Biochemist: The target is small ribosomal subunit protein bS20 from an Acidobacteriota bacterium: MPNVKSAEKRMRQNVRRRSNNRRRRSEMRTEIKRFRQLLSDKKVDDARDVLKGVYSVIDRTAQHGVIHSNTAARYKSRLAKHLNESAS

The starting design is an 88-residue minibinder: MSEEEKIKKLKEKGKEVYKEFQELKKVFPSLSKEEKKKRFQEIEKKYDQVVAEYYSIPDPELRKELKKLVRLLWFELDKFMMDLIDAQ

Here is the predicted structure of the unmutated complex.
């Protein structure tokens, strides 16, 4: 019987963690989708204006362990290259 | 090999990678977490090679005809990455 309370605490912590991670992934996807749509619509200046915010979401997602830091770095590099390509 | 022939071969290579992305898209959602990671690493490597060759062409006007194809590859890779992240 004593292990039931510890298991319940771990389960509640796991539910909260999964919910937060799902929210962080959703926010990241939304911001990347916005940036991608702006580039697709050839709104390069608008895409440039949102890029700092997209970097912030990617970095926060990595800080919380939802994605690996090297994945975050590669992603930011790809976004920068695509913006620079569109501006040229 | 001439620059024109290099651009032609890169275009063919990029189209082949895009076709591979379209085929992978059909099965990727049903893959296990470990298989998604493996397949993503494989296509990411192919994407990186195409993009590296693309940027090795210093004159943007010479590589201009490949710009849409490279953007399509990026959008598809981004979708695979989001699916992989959701599988975590």
């Amino acid at each position: 019987m004593p292990n039931v309370k510890s298991a319940e605490k771990r389960m509640r912590q796991n539910v909260r963690r999964r919910s937060n991670n799902r929210r962080r992934r959703s926010e990241m996807r939304t911001e990347i989708k916005r940036f991608r749509q702006l580039l697709s619509d050839k709104k390069v200046d608008d895409a440039r204006d949102v890029l700092k915010g997209v970097y912030s979401v990617i970095d926060r997602t990595a800080q919380h362990g939802v994605i690996h830091s090297n994945t975050a770095a590669r992603y930011k590099s790809r976004l920068a290259k695509h913006l620079n390509e569109s501006a040229s | 090999m001439s620059e024109e022939e290099k651009i032609k071969k890169l275009k063919e290579k990029g189209k082949e990678v895009y076709k591979e992305f379209q085929e992978l898209k059909k099965v990727f959602p049903s893959l296990s977490k470990e298989e998604k990671k493996k397949r993503f690493q494989e296509i990411e490597k192919k994407y990186d090679q195409v993009v590296a060759e693309y940027y090795s062409i210093p004159d943007p006007e010479l590589r201009k005809e490949l710009k849409k194809l490279v953007r399509l590859l990026w959008f598809e890779l981004d979708k695979f990455m989001m699916d992989l992240i959701d599988a975590q």

What does the site look like?

Structural biologist: It is mostly helical and positively charged. The target's Arg29, Arg36, Arg74, Arg78 and Lys81 accompany hydrophobic Ile32, Tyr75 and Leu79, along with His82 and acidic Glu85. The structures and outcomes we discuss are a model's predictions, plausible but untested by experiment.

Biochemist: What does the binder mutation Tyr55→Arg do?

Structural biologist: Tyr55, on the binder's second helix, grazes the target's Lys81 and Glu85. Arginine is predicted to weaken binding. No reliable pose emerges, perhaps because added positive charge suits this basic surface poorly.

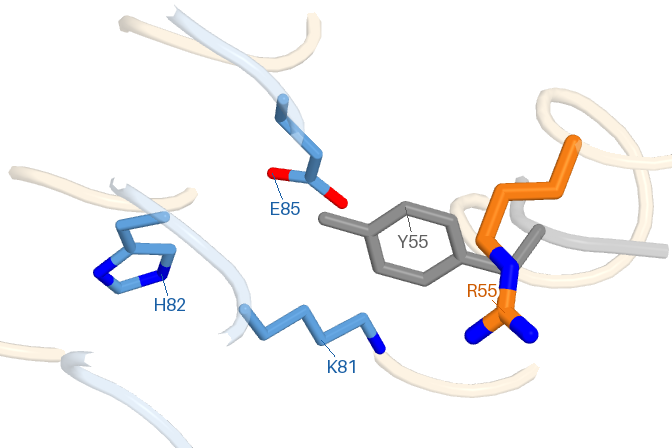
Tyr55→Arg near target Lys81, His82 and Glu85, with the old side chain gray, the new one orange and target residues blue. These views use one predicted model apiece and draw its polar contacts as dashes; the text counts only contacts that most of the models share.

Biochemist: And Asp86→Leu, on the third helix?

Structural biologist: Asp86 forms a salt bridge with target Arg29. Predicted affinity holds about level, so the mutation is not kept. The binder shifts, and Leu86 rests against target Arg78 with a backbone hydrogen bond to Arg36, possibly offsetting the lost bridge.

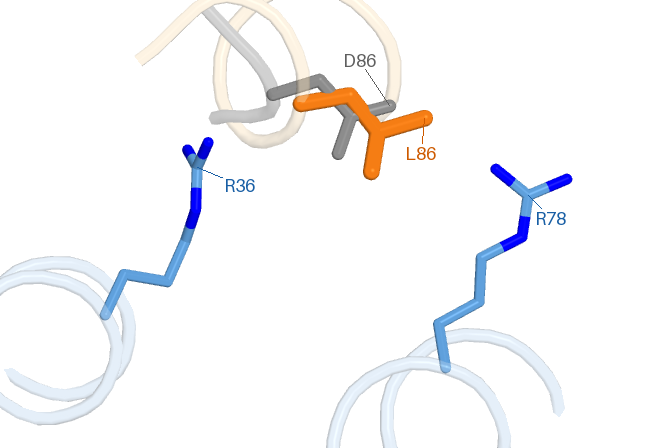
Asp86→Leu with target Arg36 and Arg78, the old binder overlaid on the new pose.

Biochemist: What about Glu44→Ala?

Structural biologist: Glu44, on the second helix, lies against target Arg78 and pairs with its charge. This candidate is less likely to bind, by the model. It cannot be placed confidently, suggesting that the pairing anchors the binder.

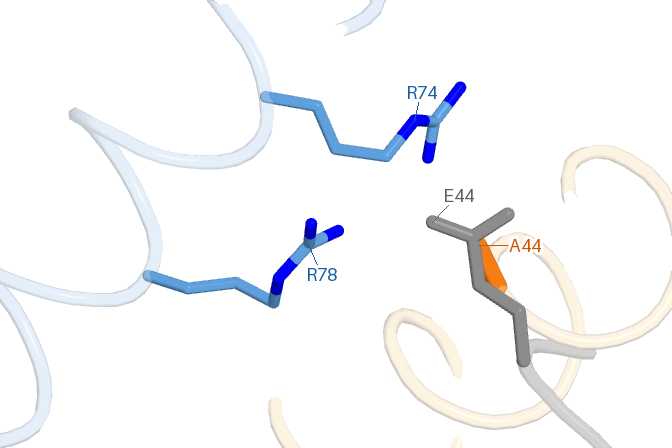
Glu44→Ala beside target Arg74 and Arg78.

Biochemist: How does Met81→Ile fare?

Structural biologist: Met81, on the third helix, contacts target Tyr75. Predicted affinity hardly moves, and methionine stays. In a shifted pose, Ile81 meets target Arg25 while binder Leu84 and Gln88 reach target Arg29 and Lys33, apparently an even trade.

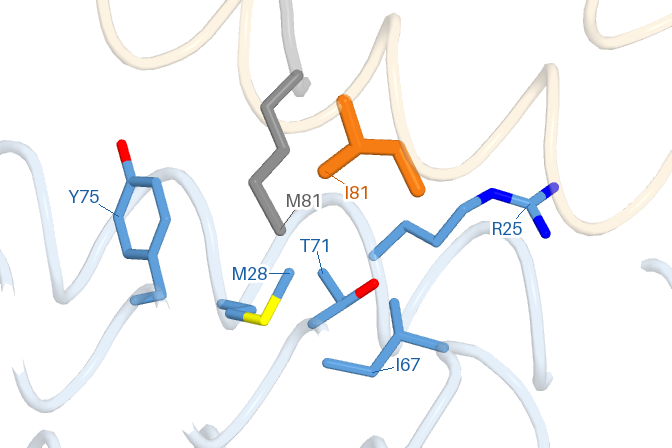
Met81→Ile among target Arg25, Met28, Ile67 and Tyr75.

Biochemist: And Leu77→Ala, a turn away?

Structural biologist: Leu77 leans on target Arg78. Trimming it is computed to be unfavorable. The pose becomes uncertain, probably because alanine is too small to cover the hydrocarbon stem of that arginine.

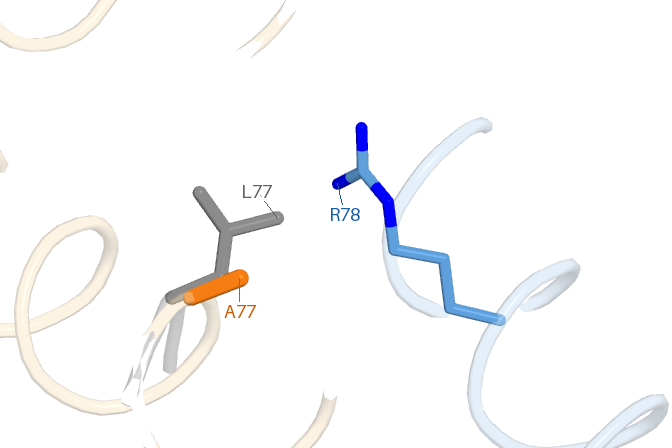
Leu77→Ala with target Arg78, overlaid on the earlier pose.

Biochemist: What happens with Tyr54→His, Lys67→Thr and Phe75→Glu together?

Structural biologist: Tyr54, on the second helix, hydrogen-bonds to target Glu85. On the third, Lys67 bonds to that glutamate's backbone and Phe75 brushes target Ser40. The candidate is about as likely to bind, by the model, and is set aside. The binder moves and none of the new residues holds a steady contact, so the contacts don't explain the tolerance.

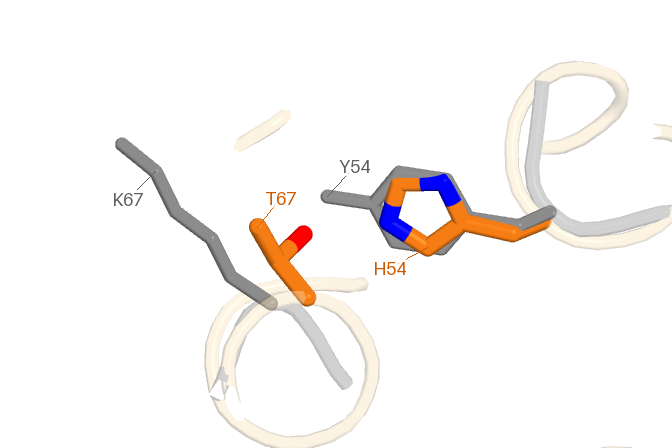
Lys67→Thr and Tyr54→His, the old binder overlaid on the new pose, with no target residue close enough to draw.

Biochemist: How about Tyr55→Ile, Arg71→Tyr and Ile85→Val?

Structural biologist: Besides Tyr55's light contacts, this alters two third-helix residues: Arg71 hydrogen-bonds to target Ser86, and Ile85 sits against target Arg25 and Ile67. Predicted affinity falls. There is no dependable pose, and no single mutation can be blamed.

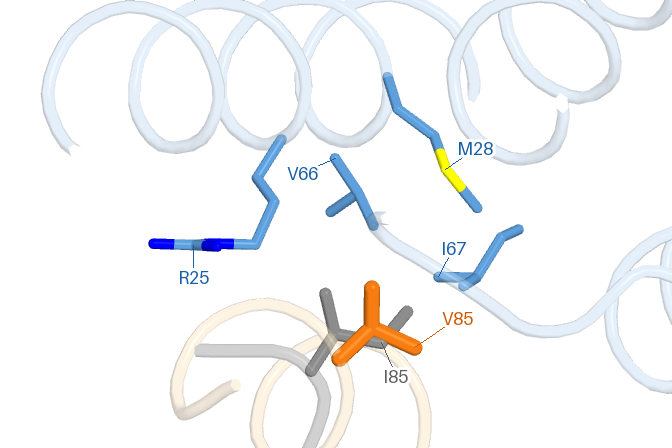
Ile85→Val with target Arg25, Met28 and Ile67, overlaid on the earlier pose.

Biochemist: What does Glu44→Asp do?

Structural biologist: It shortens the partner of target Arg78 by one carbon, and is predicted to weaken binding. The binder finds no convincing placement despite keeping its charge, so reach seems to matter too.

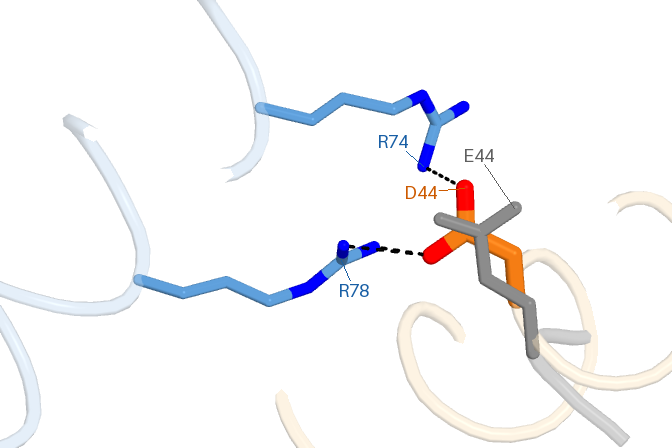
Glu44→Asp beside target Arg74 and Arg78.

Biochemist: And Trp74→Tyr?

Structural biologist: Trp74, on the third helix, presses against target Leu39 and His82. Predicted affinity is essentially unchanged, so tyrosine is not adopted. The binder repositions, with Tyr74 touching target Ile67 and His68 and hydrogen-bonding to the Ile67 backbone, which may compensate.

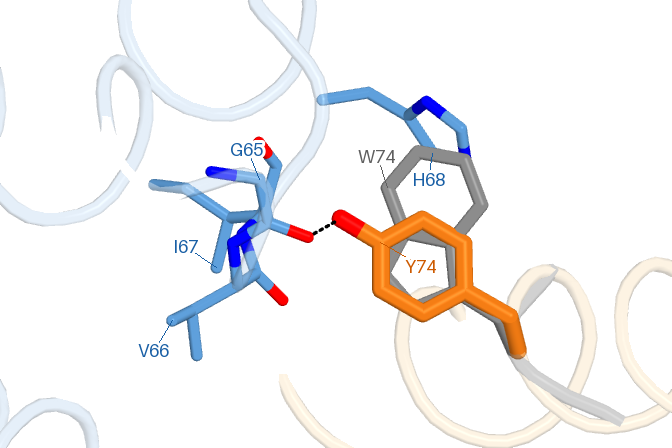
Trp74→Tyr with target Ile67 and His68, the old binder overlaid on the new pose.

Biochemist: What about Glu44→Tyr?

Structural biologist: Replacing the acid at target Arg78 with a neutral ring is computed to be unfavorable. No clear pose results. Taken with alanine and aspartate, this suggests the position needs both glutamate's charge and its length.

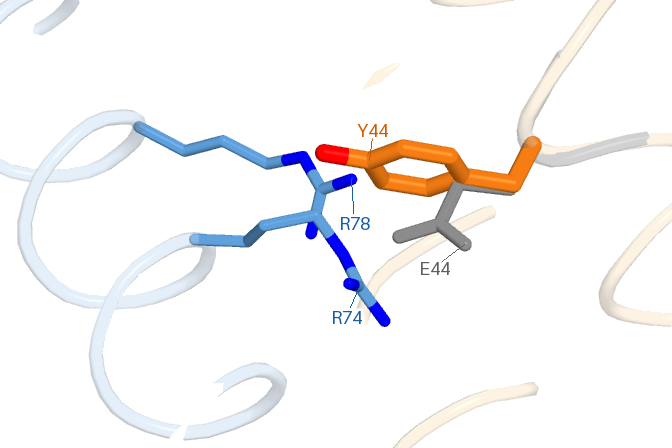
Glu44→Tyr with target Arg74 and Arg78, overlaid on the earlier pose.

Biochemist: And the combination of Asp48→Leu, Tyr54→Gln and Phe75→Tyr?

Structural biologist: Asp48, on the second helix, skims target Arg78, while Tyr54 bonds to target Glu85 and Phe75 brushes Ser40. The candidate is less likely to bind, by the model, and its placement is unresolved. Losing an acid near Arg78 could contribute, though that change isn't isolated.

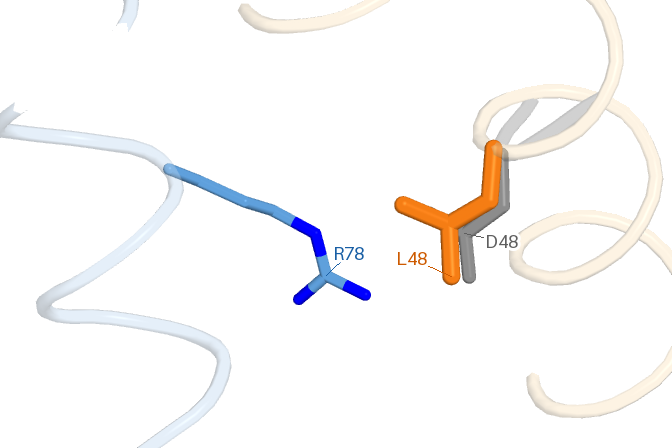
Asp48→Leu with target Arg78, overlaid on the earlier pose.

Biochemist: How do Arg63→Asn, Arg71→Ser and Leu77→Ala fare?

Structural biologist: Arg63, on the third helix, only just reaches target Glu85; the other two contact target Ser86 and Arg78. Predicted affinity falls, leaving the starting sequence as the best design so far. The pose is unreliable, and Leu77→Ala, unfavorable alone, may be enough to explain it.

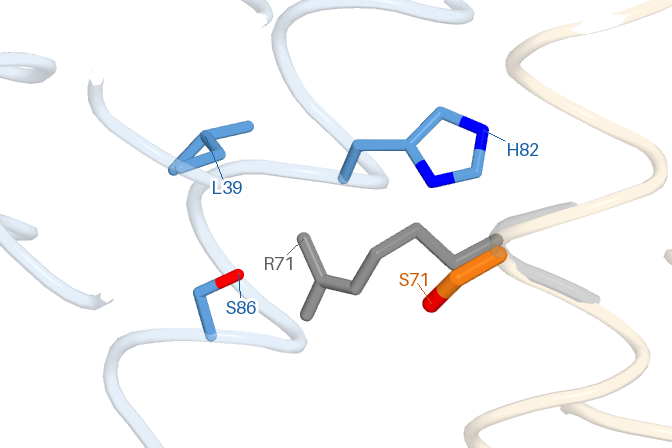
Arg71→Ser with target Leu39, His82 and Ser86, overlaid on the earlier pose.

Biochemist: What about Arg71→Leu, Phe75→Asp and Asp78→Met?

Structural biologist: Arg71 bonds to target Ser86 and Phe75 brushes Ser40, while nearby binder Asp78 forms a salt bridge with target Arg36 and a hydrogen bond with Tyr75. The set is predicted to strengthen binding, and all three are carried forward. In a shifted pose, Leu71 meets target Glu85, Asp75 takes over the bridge to Arg36, and Met78 lies along that arginine. Adding nonpolar contact while preserving the charge pair may help, but the credit belongs to the group.

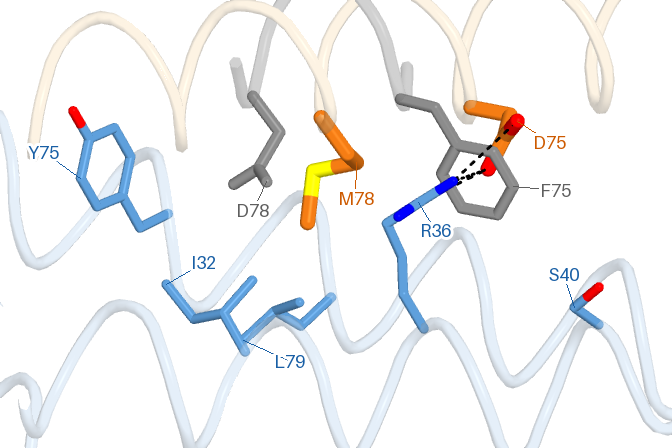
Asp78→Met and Phe75→Asp among target Ile32, Arg36, Ser40 and Tyr75.

Biochemist: On that design, what do Tyr55→Arg, Lys67→Tyr and Trp74→His do?

Structural biologist: Tyr55 now hydrogen-bonds to target Glu85, and Lys67 to Glu85 and Ser88. Trp74 covers target Lys81, His82 and Glu85 and bonds to the Arg78 backbone. Predicted affinity falls sharply. No trustworthy pose remains, plausibly because several contacts around Glu85 are disturbed at once.

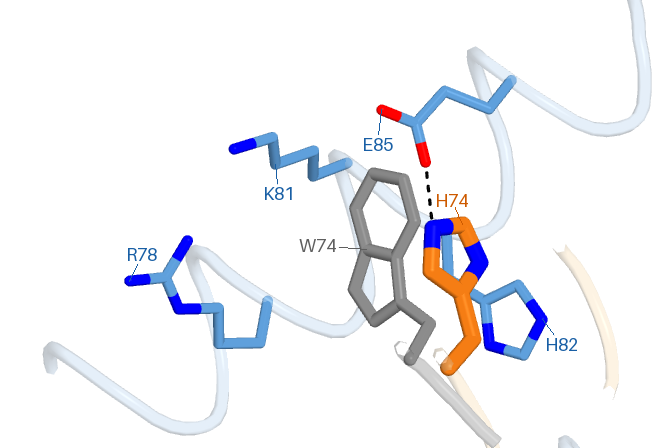
Trp74→His among target Arg78, Lys81, His82 and Glu85.

Biochemist: And Met78→Trp?

Structural biologist: Met78 rests on target Arg36. The mutation is computed to be favorable and joins the best design so far. Trp78 keeps that contact and adds target Ile32, Tyr75 and Leu79, so its broad ring probably fills this hydrophobic patch more fully.

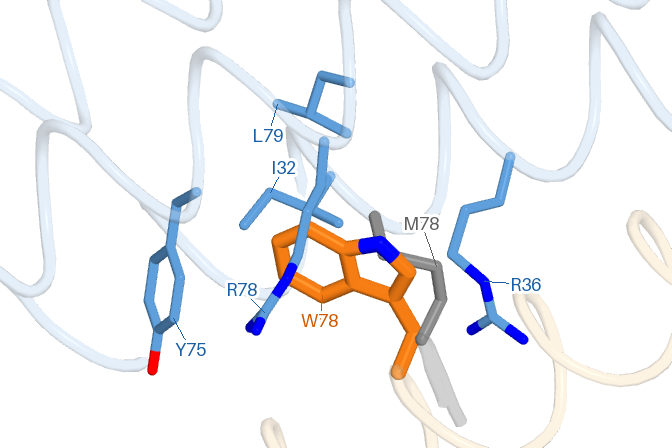
Met78→Trp among target Ile32, Arg36, Tyr75 and Leu79.

Biochemist: What happens with Glu44→Asp, Asp48→Ala and Arg63→Lys?

Structural biologist: Here Glu44 forms salt bridges with target Arg74 and Arg78, Asp48 also pairs with Arg78, and Arg63 grazes target Glu85. This candidate is far less likely to bind, by the model. It lacks a settled pose; shortening one acid and removing the other likely breaks the charge network.

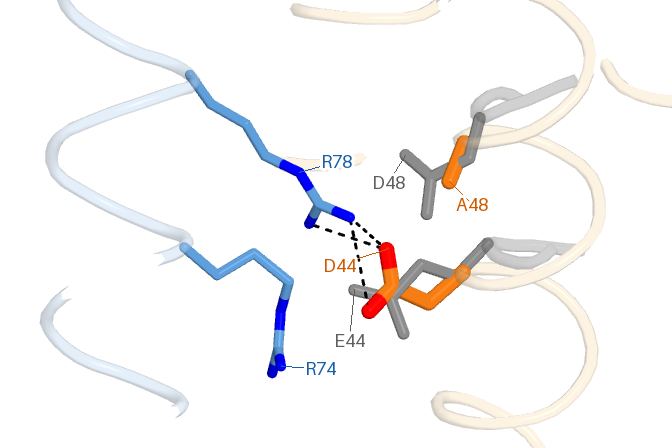
Glu44→Asp and Asp48→Ala beside target Arg74 and Arg78.

Biochemist: How does Trp74→Met fare?

Structural biologist: In the best design so far, Trp74 touches target Arg36, Leu79 and His82 and bonds to the Arg78 backbone. Predicted affinity rises greatly, and the mutation is kept. Met74 lies against target Lys81, His82 and Glu85, while binder Trp78, Met82 and Ile85 gain contacts with target Arg78, Lys33 and Arg29, respectively. A slimmer, flexible side chain may let the helix seat better.

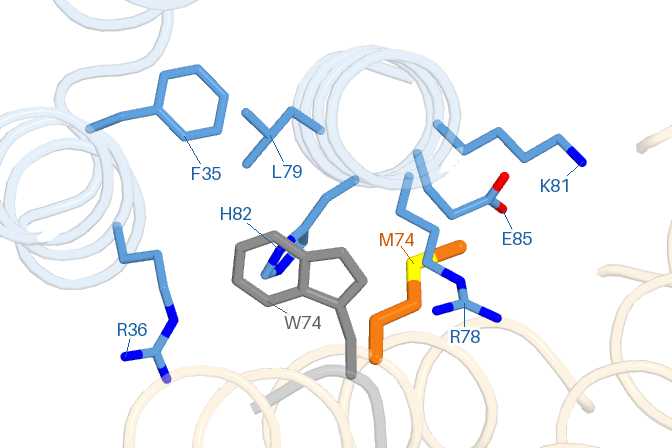
Trp74→Met among target Arg36, Leu79, Lys81, His82 and Glu85.

Biochemist: Which design is best overall?

Structural biologist: The one carrying Arg71→Leu, Trp74→Met, Phe75→Asp and Asp78→Trp. Its interface is confidently predicted, and by the model it is far more likely to bind than the start: MSEEEKIKKLKEKGKEVYKEFQELKKVFPSLSKEEKKKRFQEIEKKYDQVVAEYYSIPDPELRKELKKLVLLLMDELWKFMMDLIDAQ

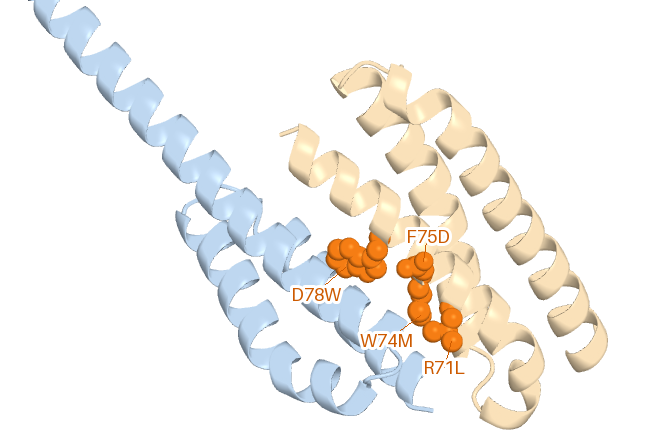
The final complex, with the target pale blue, the binder pale orange and side chains that differ from the start as orange spheres.

Biochemist: So what does this target want from a binder?

Structural biologist: The predictions favor acids facing its arginines: glutamate specifically at binder position 44, supported by Asp48, for target Arg74 and Arg78, and Asp75 for target Arg36. They also favor a nonpolar face on the third helix, with Leu77 against target Arg78, a large aromatic at 78 and flexible methionine at 74. Binder Tyr54, Tyr55, Lys67 and Leu71 surround target Glu85, though the individual value of Leu71, like that of Asp75, is unknown. Positions 81 and 86 each tolerate a substitution in the starting design. The predictions argue against shortening or neutralizing Glu44, trimming Leu77, or putting arginine at 55.